A tryptophan on one of the target's helices sat at the heart of this site, between a run of hydrophobic side chains and a cluster of lysines and arginines. The target was Toll-like receptor 13 from oysters (Ostreidae), possibly a single domain of it, and the binder was a 64-residue minibinder. All structures here were computed, and every gain or loss in binding is a prediction rather than a measurement.

Target sequence: MHYEYDAFLSYSGQELMFVLHEVIPRLEVNKNLRLLIRDRDYLPGFPKVDSIMHSLQESKRTICIVSRKYLASKWRDFELNMAKVEGIKDRGTLDYIILILLPEVYNGKQLPHKIMDLIKKDRYIEYPKESCAYDHFWNRLVRMMEQ

Starting binder: RRRRRLRERFEQYLQIYVAAIRALEELDDDDDDDDDDDFDRAYDEFHRAIDELFDFDELFRELD

Co-folded model of the target and the binder:
Amino acid sequence: MHYEYDAFLSYSGQELMFVLHEVIPRLEVNKNLRLLIRDRDYLPGFPKVDSIMHSLQESKRTICIVSRKYLASKWRDFELNMAKVEGIKDRGTLDYIILILLPEVYNGKQLPHKIMDLIKKDRYIEYPKESCAYDHFWNRLVRMMEQ
Amino acid sequence: RRRRRLRERFEQYLQIYVAAIRALEELDDDDDDDDDDDFDRAYDEFHRAIDELFDFDELFRELD
């Protein structure tokens, strides 16, 4: 019913600076949303598998920051697979997952097969190329999170 | 009937998958989880083997 976090963030290490400088200020500071962030919130000494499973269960949604590095990561592949399982098995909907597609991904010729089910269900939002569109993007993302 | 068997196969798949990743993690002592070549190789080998027994995307779509 009530979750400890509004969203668990799934991201590759390459996107840590994006998380610290854009995601946290826009969602936690400006919108007072509670985010679960592995580099800040995971407890030392716990297995990654258990931390991932717990993070999914404790969060209302999972937000994936999809870069080329994200798509190549096997730990993120496991994480995305488990987020899909959480959505279908325990939540009854893929609305649980929101994909933020970075420009390097949606500018490519073909979207990766592993995210096509989510793309077809409109569980994505494209991160804008130009800063003049940033405010609109974050407002849209917050509306997706509130649905 | 078919849906119950499908759920049972999906649960079996999940138990194997999670257990395997736990075992692979015990061999992985690198804090940079996005660049661990040994984990990635083992992960790929596991998926090659388990995909011969289960098709995750098919099981997932059938339960959707």
């Amino acid at each position: 019913m009530h979750y400890e976090y509004d969203a668990f963030l799934s991201y590759s290490g390459q996107e840590l600076m994006f998380v610290l400088h854009e995601v946290i200020p826009r969602l936690e500071v400006n919108k007072n949303l509670r985010l679960l962030i592995r580099d800040r919130d995971y407890l030392p000494g716990f297995p990654k598998v258990d931390s991932i499973m717990h993070s999914l269960q404790e969060s209302k949604r999972t937000i994936c920051i999809v870069s080329r590095k994200y798509l190549a990561s096997k730990w993120r592949d496991f994480e995305l697979n488990m987020a899909k399982v959480e959505g279908i098995k325990d939540r009854g909907t893929l609305d649980y997952i929101i994909l933020i597609l970075l420009p390097e991904v949606y500018n490519g010729k073909q979207l990766p097969h592993k995210i096509m089910d989510l793309i077809k269900k409109d569980r994505y939002i494209e991160y804008p190329k130009e800063s003049c569109a940033y405010d609109h993007f974050w407002n849209r993302l917050v509306r997706m999170m509130e649905q | 009937r078919r849906r119950r068997r499908l759920r049972e196969r999906f649960e079996q798949y999940l138990q194997i998958y999670v257990a395997a990743i736990r075992a692979l993690e015990e061999l992985d002592d690198d804090d940079d989880d996005d660049d661990d070549d040994d984990f990635d190789r083992a992960y790929d080998e596991f998926h090659r083997a388990i995909d011969e027994l289960f098709d995750f995307d098919e099981l997932f779509r059938e339960l959707d």

The binder's first helix lay along target V49, W75, F78 and V85, and an aspartate-rich loop then ran past the basic cluster. Its second helix met target K74, D77 and F78, and its third reached K84, I88 and L94. Each variant was made from the best design so far, the current lead, and compared with it.

## Y17K/I21M/D35G

With Y17K/I21M/D35G, computed binding went up. On the binder's first helix, K17 kept the tyrosine's hydrogen bond to target N81 and its contact with M82 but left F78, while M21 stayed against target W75 and F78 and left V49. In the loop, G35 gave up a salt bridge to target K69, which binder D34 took over. Binder R7 also gained a salt bridge to target D90, and binder F10 settled against target I88 and K89. The benefit may have come from this reseating, though no single substitution can be credited. This variant became the current lead.

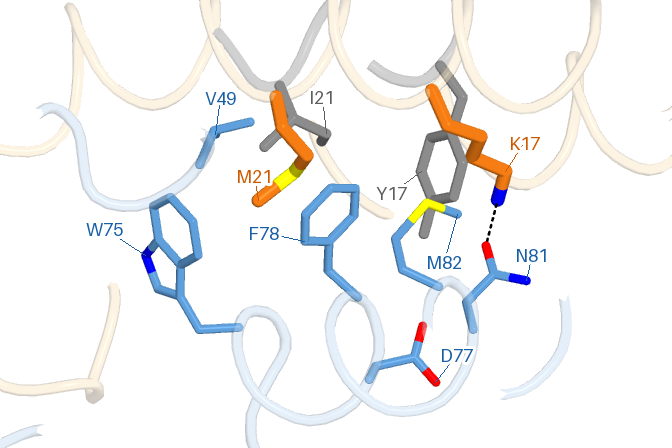
Y17K and I21M beside target W75, F78, N81 and M82, with old side chains in gray, new ones in orange and target residues in blue. In every panel, a dashed line is a polar contact in that particular model; the text counts only contacts that most of the models share.

## R22L/E25R/F56Y

R22L/E25R/F56Y was strongly disfavored by the calculation, which found no reliable placement for it. In the lead, binder R22 paired with target D50, binder E25 hydrogen-bonded to the backbone of target K48 and V49, and binder F56 leaned on target K84. Backbone amides suit a carboxylate, so an arginine at 25, next to a target lysine, was a plausible culprit.

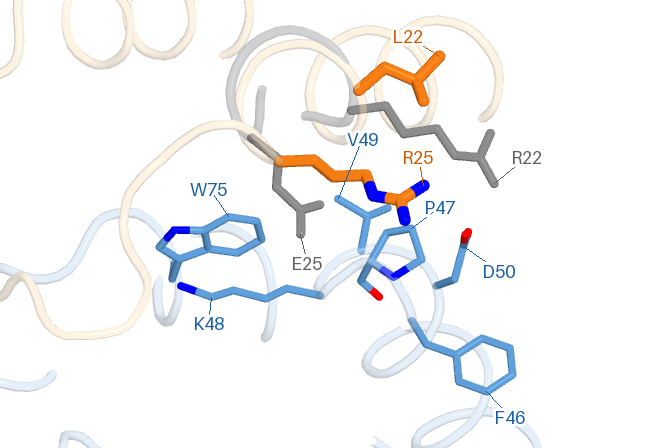
E25R and R22L laid onto the earlier design's pose, near target K48, V49, D50 and W75.

## V18F/D30L/D32W

The modelled interaction got much weaker with V18F/D30L/D32W, and the complex became uncertain. Binder V18 had rested against target V49 and M53. In the loop, the D30 backbone had bonded to target K48, while D32 only grazed target G13 and K48. Phenylalanine may have crowded the helix, or two hydrophobic replacements for aspartate may have suited the basic surface poorly.

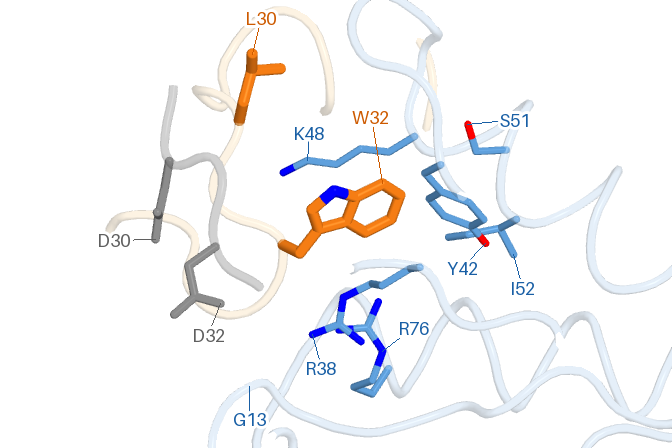
D32W and D30L with target G13, R38, K48 and R76.

## K17M/D31R/F60L

K17M/D31R/F60L was expected to be a weaker binder. On the third helix, F60 had spanned target K84, I88, L94 and D117, whereas leucine reached only I88. Binder M17 traded the hydrogen bond to target N81 for contact with F78, and loop position 31 stayed peripheral. The binder also lost R7's salt bridge and brought D57 near the like-charged target D117. Reduced packing at 60 probably contributed.

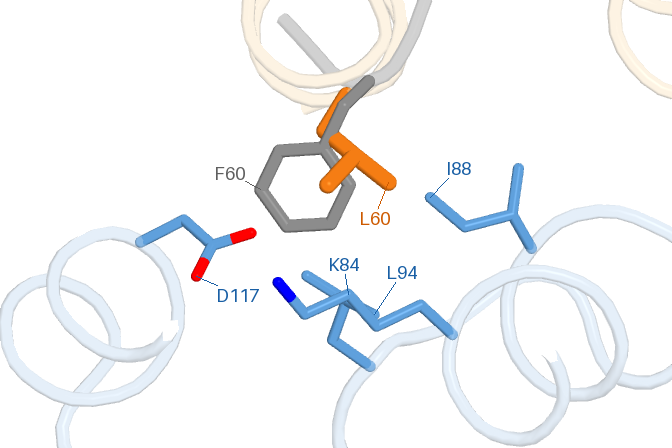
F60L with target K84, I88, L94 and D117.

## R7E/F56Y/F60Q

Computed binding went down for R7E/F56Y/F60Q. Reversing the charge at binder position 7 removed the salt bridge to target D90, and Y56 only brushed the surface where phenylalanine had pressed on target K84. Binder Q60 kept target I88 and hydrogen-bonded to D117 but lost K84 and L94. That new polar contact apparently could not cover the combined losses.

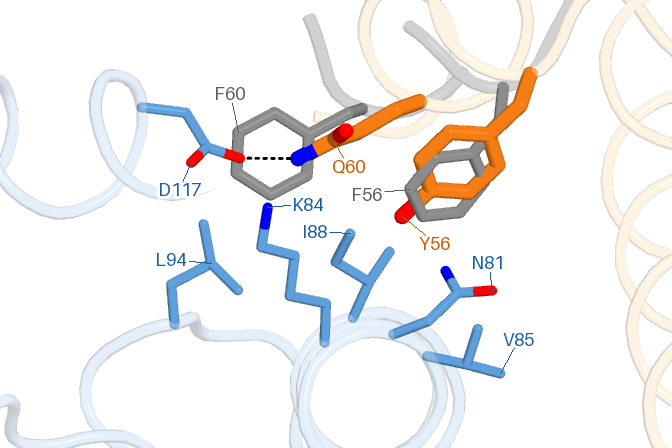
F60Q and F56Y near target N81, K84, I88, L94 and D117.

## L14G/F60L

The calculation heavily disfavored L14G/F60L, and gave no dependable geometry. Binder L14 had touched target M53. Glycine offers no side chain there and tends to destabilize helices, so with the ring at 60 also gone, the first and third helices may both have lost their footing.

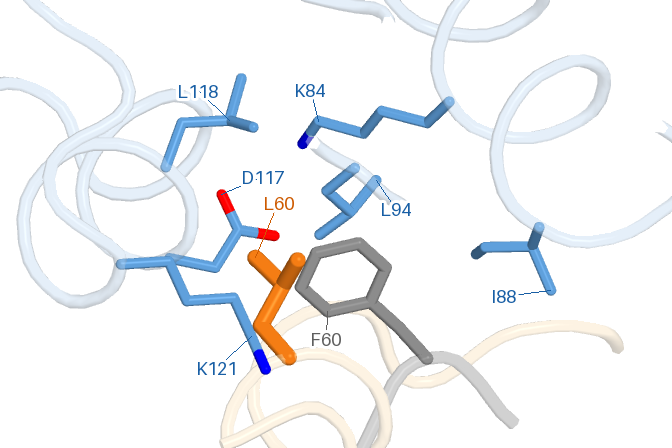
F60L overlaid on the earlier design's pose, beside target K84, I88, L94 and D117.

## R22N/E25V

For R22N/E25V, computed binding fell sharply. Binder N22 still touched target V49 but lost the salt bridge to D50. Binder V25 kept only target W75, losing contact with P47 and K48 and the backbone hydrogen bonds to K48 and V49, which a valine side chain cannot make. Binder D32 also came close to target D39, another acid. Hydrophobic contact alone seemed insufficient at this end of the first helix.

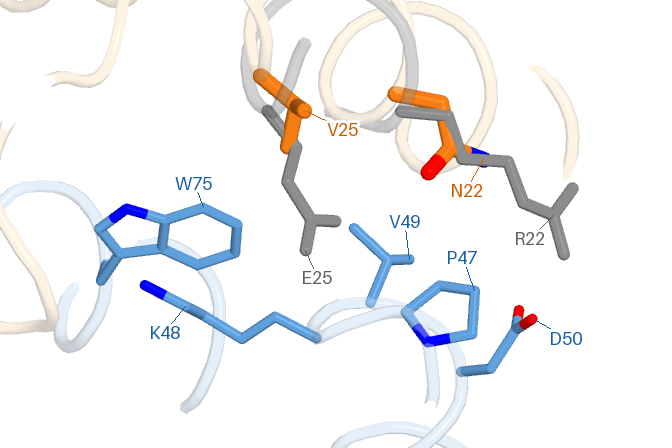
E25V and R22N facing target P47, K48, V49, D50 and W75.

## R22Y/F60R

R22Y/F60R weakened the modelled interaction. Binder Y22 lay against target P47, V49 and D50, with a hydrogen bond to D50 replacing the salt bridge. Binder R60 retained only target I88, suggesting that a long, flexible chain was a poor stand-in for a flat ring. Binder R7, L14 and K17 also lost their links to target D90, M53 and N81, respectively.

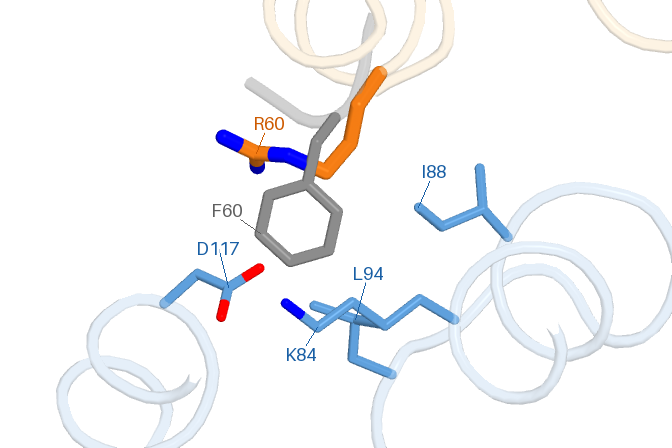
F60R among target K84, I88, L94 and D117.

## Y13G/Y43E/F60R

Y13G/Y43E/F60R was expected to be a far weaker binder and could not be positioned with confidence. It removed an aromatic residue from every helix. Binder Y13 had covered target N81 and V85 and hydrogen-bonded to N81. Binder Y43 had lain across target K74, D77 and F78, bonding to D77 and the F78 backbone. A glutamate there would probably be repelled by D77, although the three losses cannot be separated.

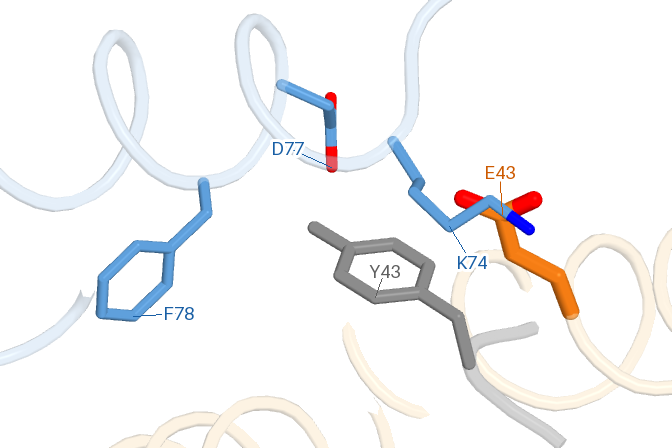
Y43E with target K74, D77 and F78.

## E25F/D40T

With E25F/D40T the modelled interaction became much weaker, leaving no trustworthy arrangement. Binder D40, on the second helix, had rested on target K74, and threonine removed a negative charge beside that lysine. Phenylalanine at 25 might seem a natural partner for target W75, but its ring cannot replace glutamate's hydrogen bonds to the target backbone, which was probably the larger cost.

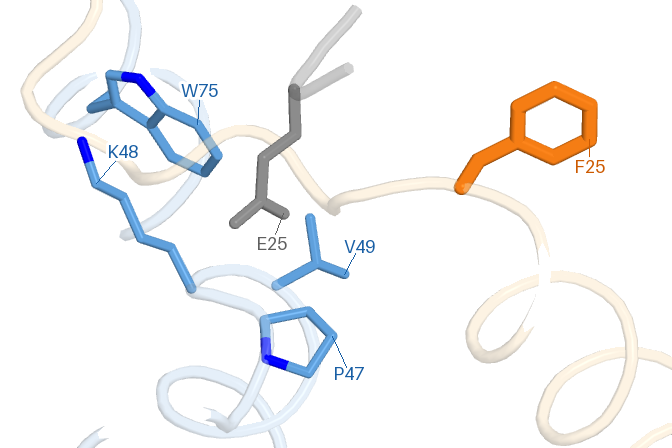
E25F placed on the earlier design's pose, near target P47, K48, V49 and W75.

## D32Y/D34Q

The calculation disfavored D32Y/D34Q. In the binder loop, Y32 made more contact than the aspartate had, lying against target R38, Y42 and K48 and bonding through its backbone to R76. Binder Q34 lost the salt bridge to target K69 and found no lasting partner. On this basic patch, negative charge may have mattered more than added packing.

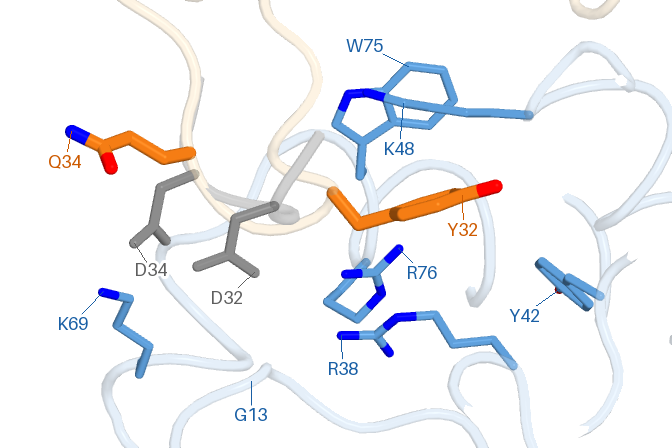
D32Y and D34Q with target R38, Y42, K48, K69 and R76.

## F39V/Y43W

Computed binding dropped steeply with F39V/Y43W, and the binder's position was unresolved. On its second helix, F39 had covered target K74 and W75, alongside Y43. Valine has much less reach, while tryptophan is bulkier than tyrosine and lacks its hydroxyl. Either could have spoiled the fit against the target helix.

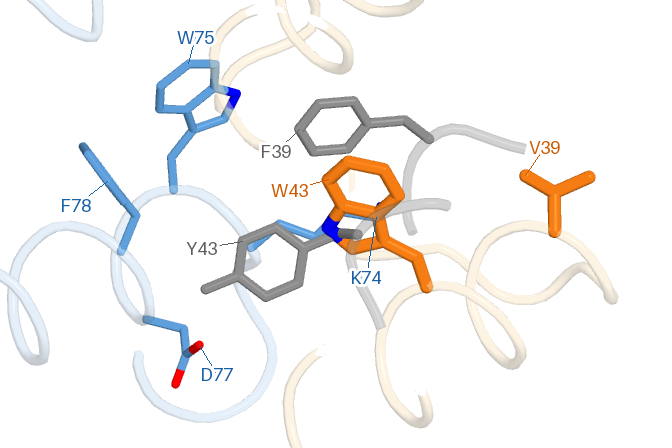
Y43W and F39V beside target K74, W75, D77 and F78.

## R22L/D33M

R22L/D33M was expected to bind more weakly. Binder L22 touched target P47 and V49 but could not pair with D50. Binder D33 had formed salt bridges to target R38 and R76, touched S12 and bonded to the G13 backbone, whereas methionine made no persistent contact. Both substitutions removed charge pairs, a likely reason for the decline.

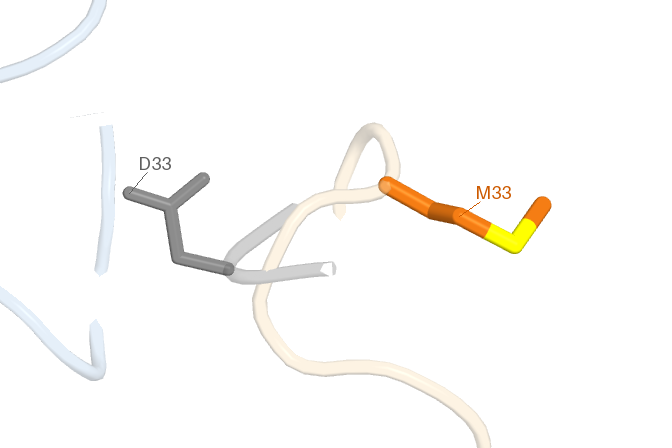
D33M with the old binder laid onto the new pose and no target residue near enough to draw.

## F56L/F60V

The modelled interaction got weaker with F56L/F60V. Binder L56 fell away from target K84, and V60 held only target I88, so the smaller side chains seemed unable to bridge from the third helix to this surface. Farther off, binder K17 lost its hydrogen bond to target N81, and binder R7 approached the similarly charged target K89.

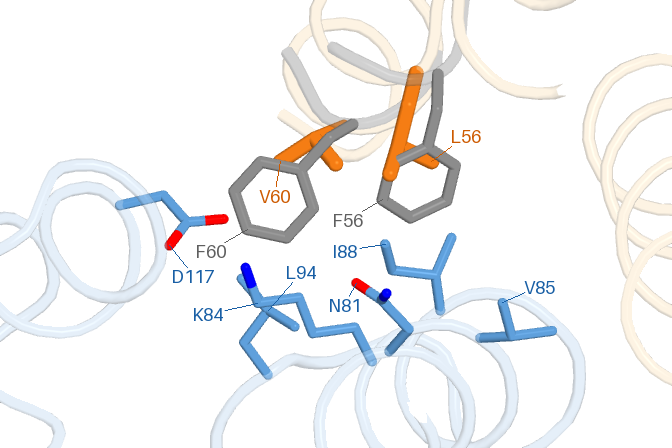
F60V and F56L near target K84, V85, I88, L94 and D117.

## E25I/D30Y/D34Q

E25I/D30Y/D34Q was disfavored by a wide margin in the calculation, and no convincing complex emerged. Binder E25 and D30 had both hydrogen-bonded to target K48, and binder D34 had paired with target K69. Removing three acids probably eroded the charge match, and isoleucine, like the earlier replacements at 25, could not accept hydrogen bonds through its side chain.

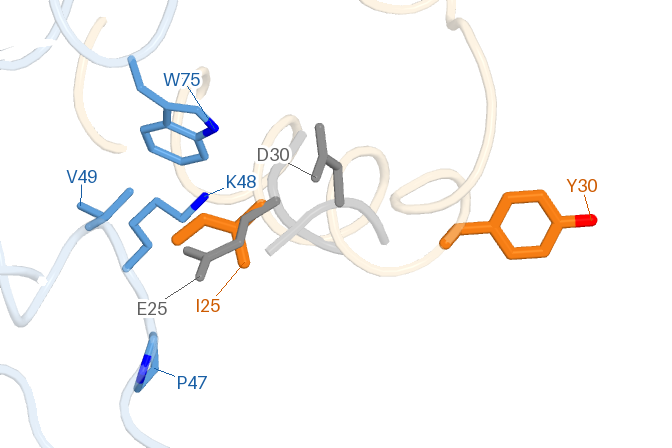
E25I and D30Y with target P47, K48, V49 and W75.

## R7F/E25G

R7F/E25G sent computed binding far down, with no well-defined binding mode. Phenylalanine could not preserve binder R7's salt bridge to target D90, and glycine removed the side chain that had engaged target P47, K48, V49 and W75. Since glycine cannot crowd anything, the missing carboxylate fitted the results at 25 better than excess bulk did.

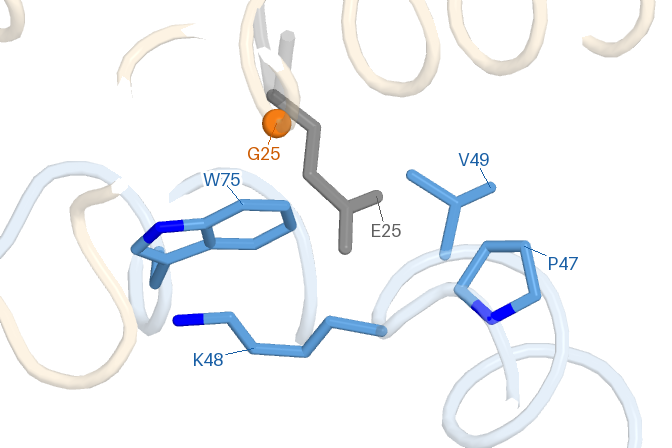
E25G beside target P47, K48, V49 and W75.

## K17R/F60L

K17R/F60L was expected to be a much weaker binder. Binder R17 kept target M82 but lost the hydrogen bond to N81, and L60 again reached only target I88. Binder Y13 also lost its bond to target N81, Y43 its packing against target F78, and R7 its salt bridge. The fall exceeded that of K17M/D31R/F60L, hinting that arginine's larger head group disturbed its neighbors despite conserving the charge.

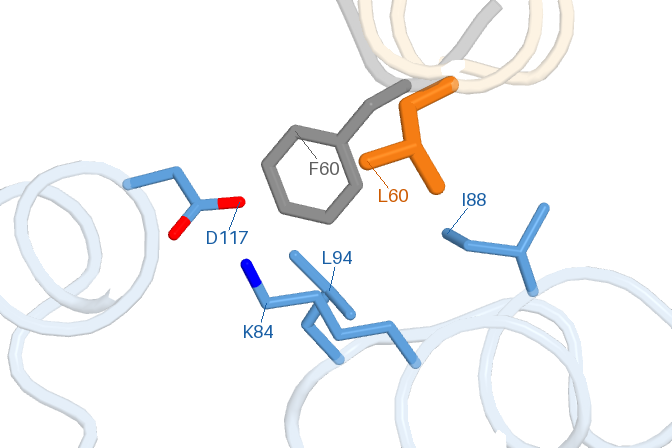
F60L facing target K84, I88, L94 and D117.

## F10I/D30G

F10I/D30G strengthened the modelled interaction. On the first helix, I10 kept target V85 and K89 but released I88, while binder L14 moved from target M53 to K89. In the loop, G30 lost the backbone hydrogen bond to target K48, and binder D28 lost one to target W75. These contacts do not readily explain the gain, though glycine may have eased strain in the loop. Both substitutions were kept.

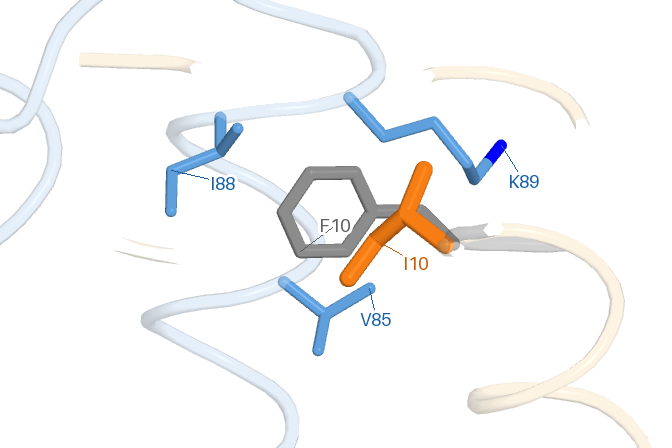
F10I with target V85, I88 and K89.

## The final design

The best design carried F10I/Y17K/I21M/D30G/D35G. It was expected to be a far stronger binder than the start, and its interface was predicted with confidence.

Final binder: RRRRRLRERIEQYLQIKVAAMRALEELDDGDDDDGDDDFDRAYDEFHRAIDELFDFDELFRELD

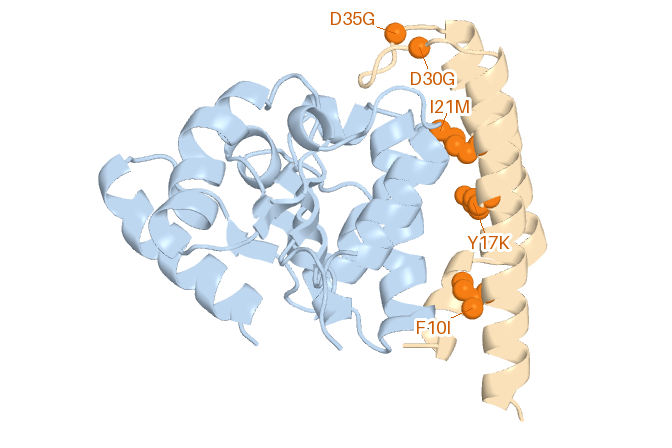
The whole final complex, with the target in pale blue, the binder in pale orange and side chains that differ from the start as orange spheres.

## What this target wants

Substitutions always came in groups, so the preferences at individual positions are inferences. The predictions most consistently favored a glutamate at binder position 25, bonding to the backbone of target K48 and V49 beside W75, and a phenylalanine at 60, spanning target K84, I88, L94 and D117. Computed binding fell in every variant that replaced either, and always steeply when 25 was involved.

Across the target helix, they favored keeping the binder's aromatic Y13, F39, Y43 and F56, with Y43 bonding to target D77, Y13 and K17 bonding to target N81, and hydrophobic M21 against target W75 and F78. At the edges they favored matched charges, with binder R22 opposite target D50 and aspartates at 32 to 34 facing the basic cluster. Glycine at 30 and 35 and isoleucine at 10 were compatible with stronger predicted binding. The calculations argued against bulky hydrophobic residues in the acidic loop, glycine on the first helix's contact face, smaller side chains on the third helix, and trading a salt bridge or E25's hydrogen bonds for extra packing.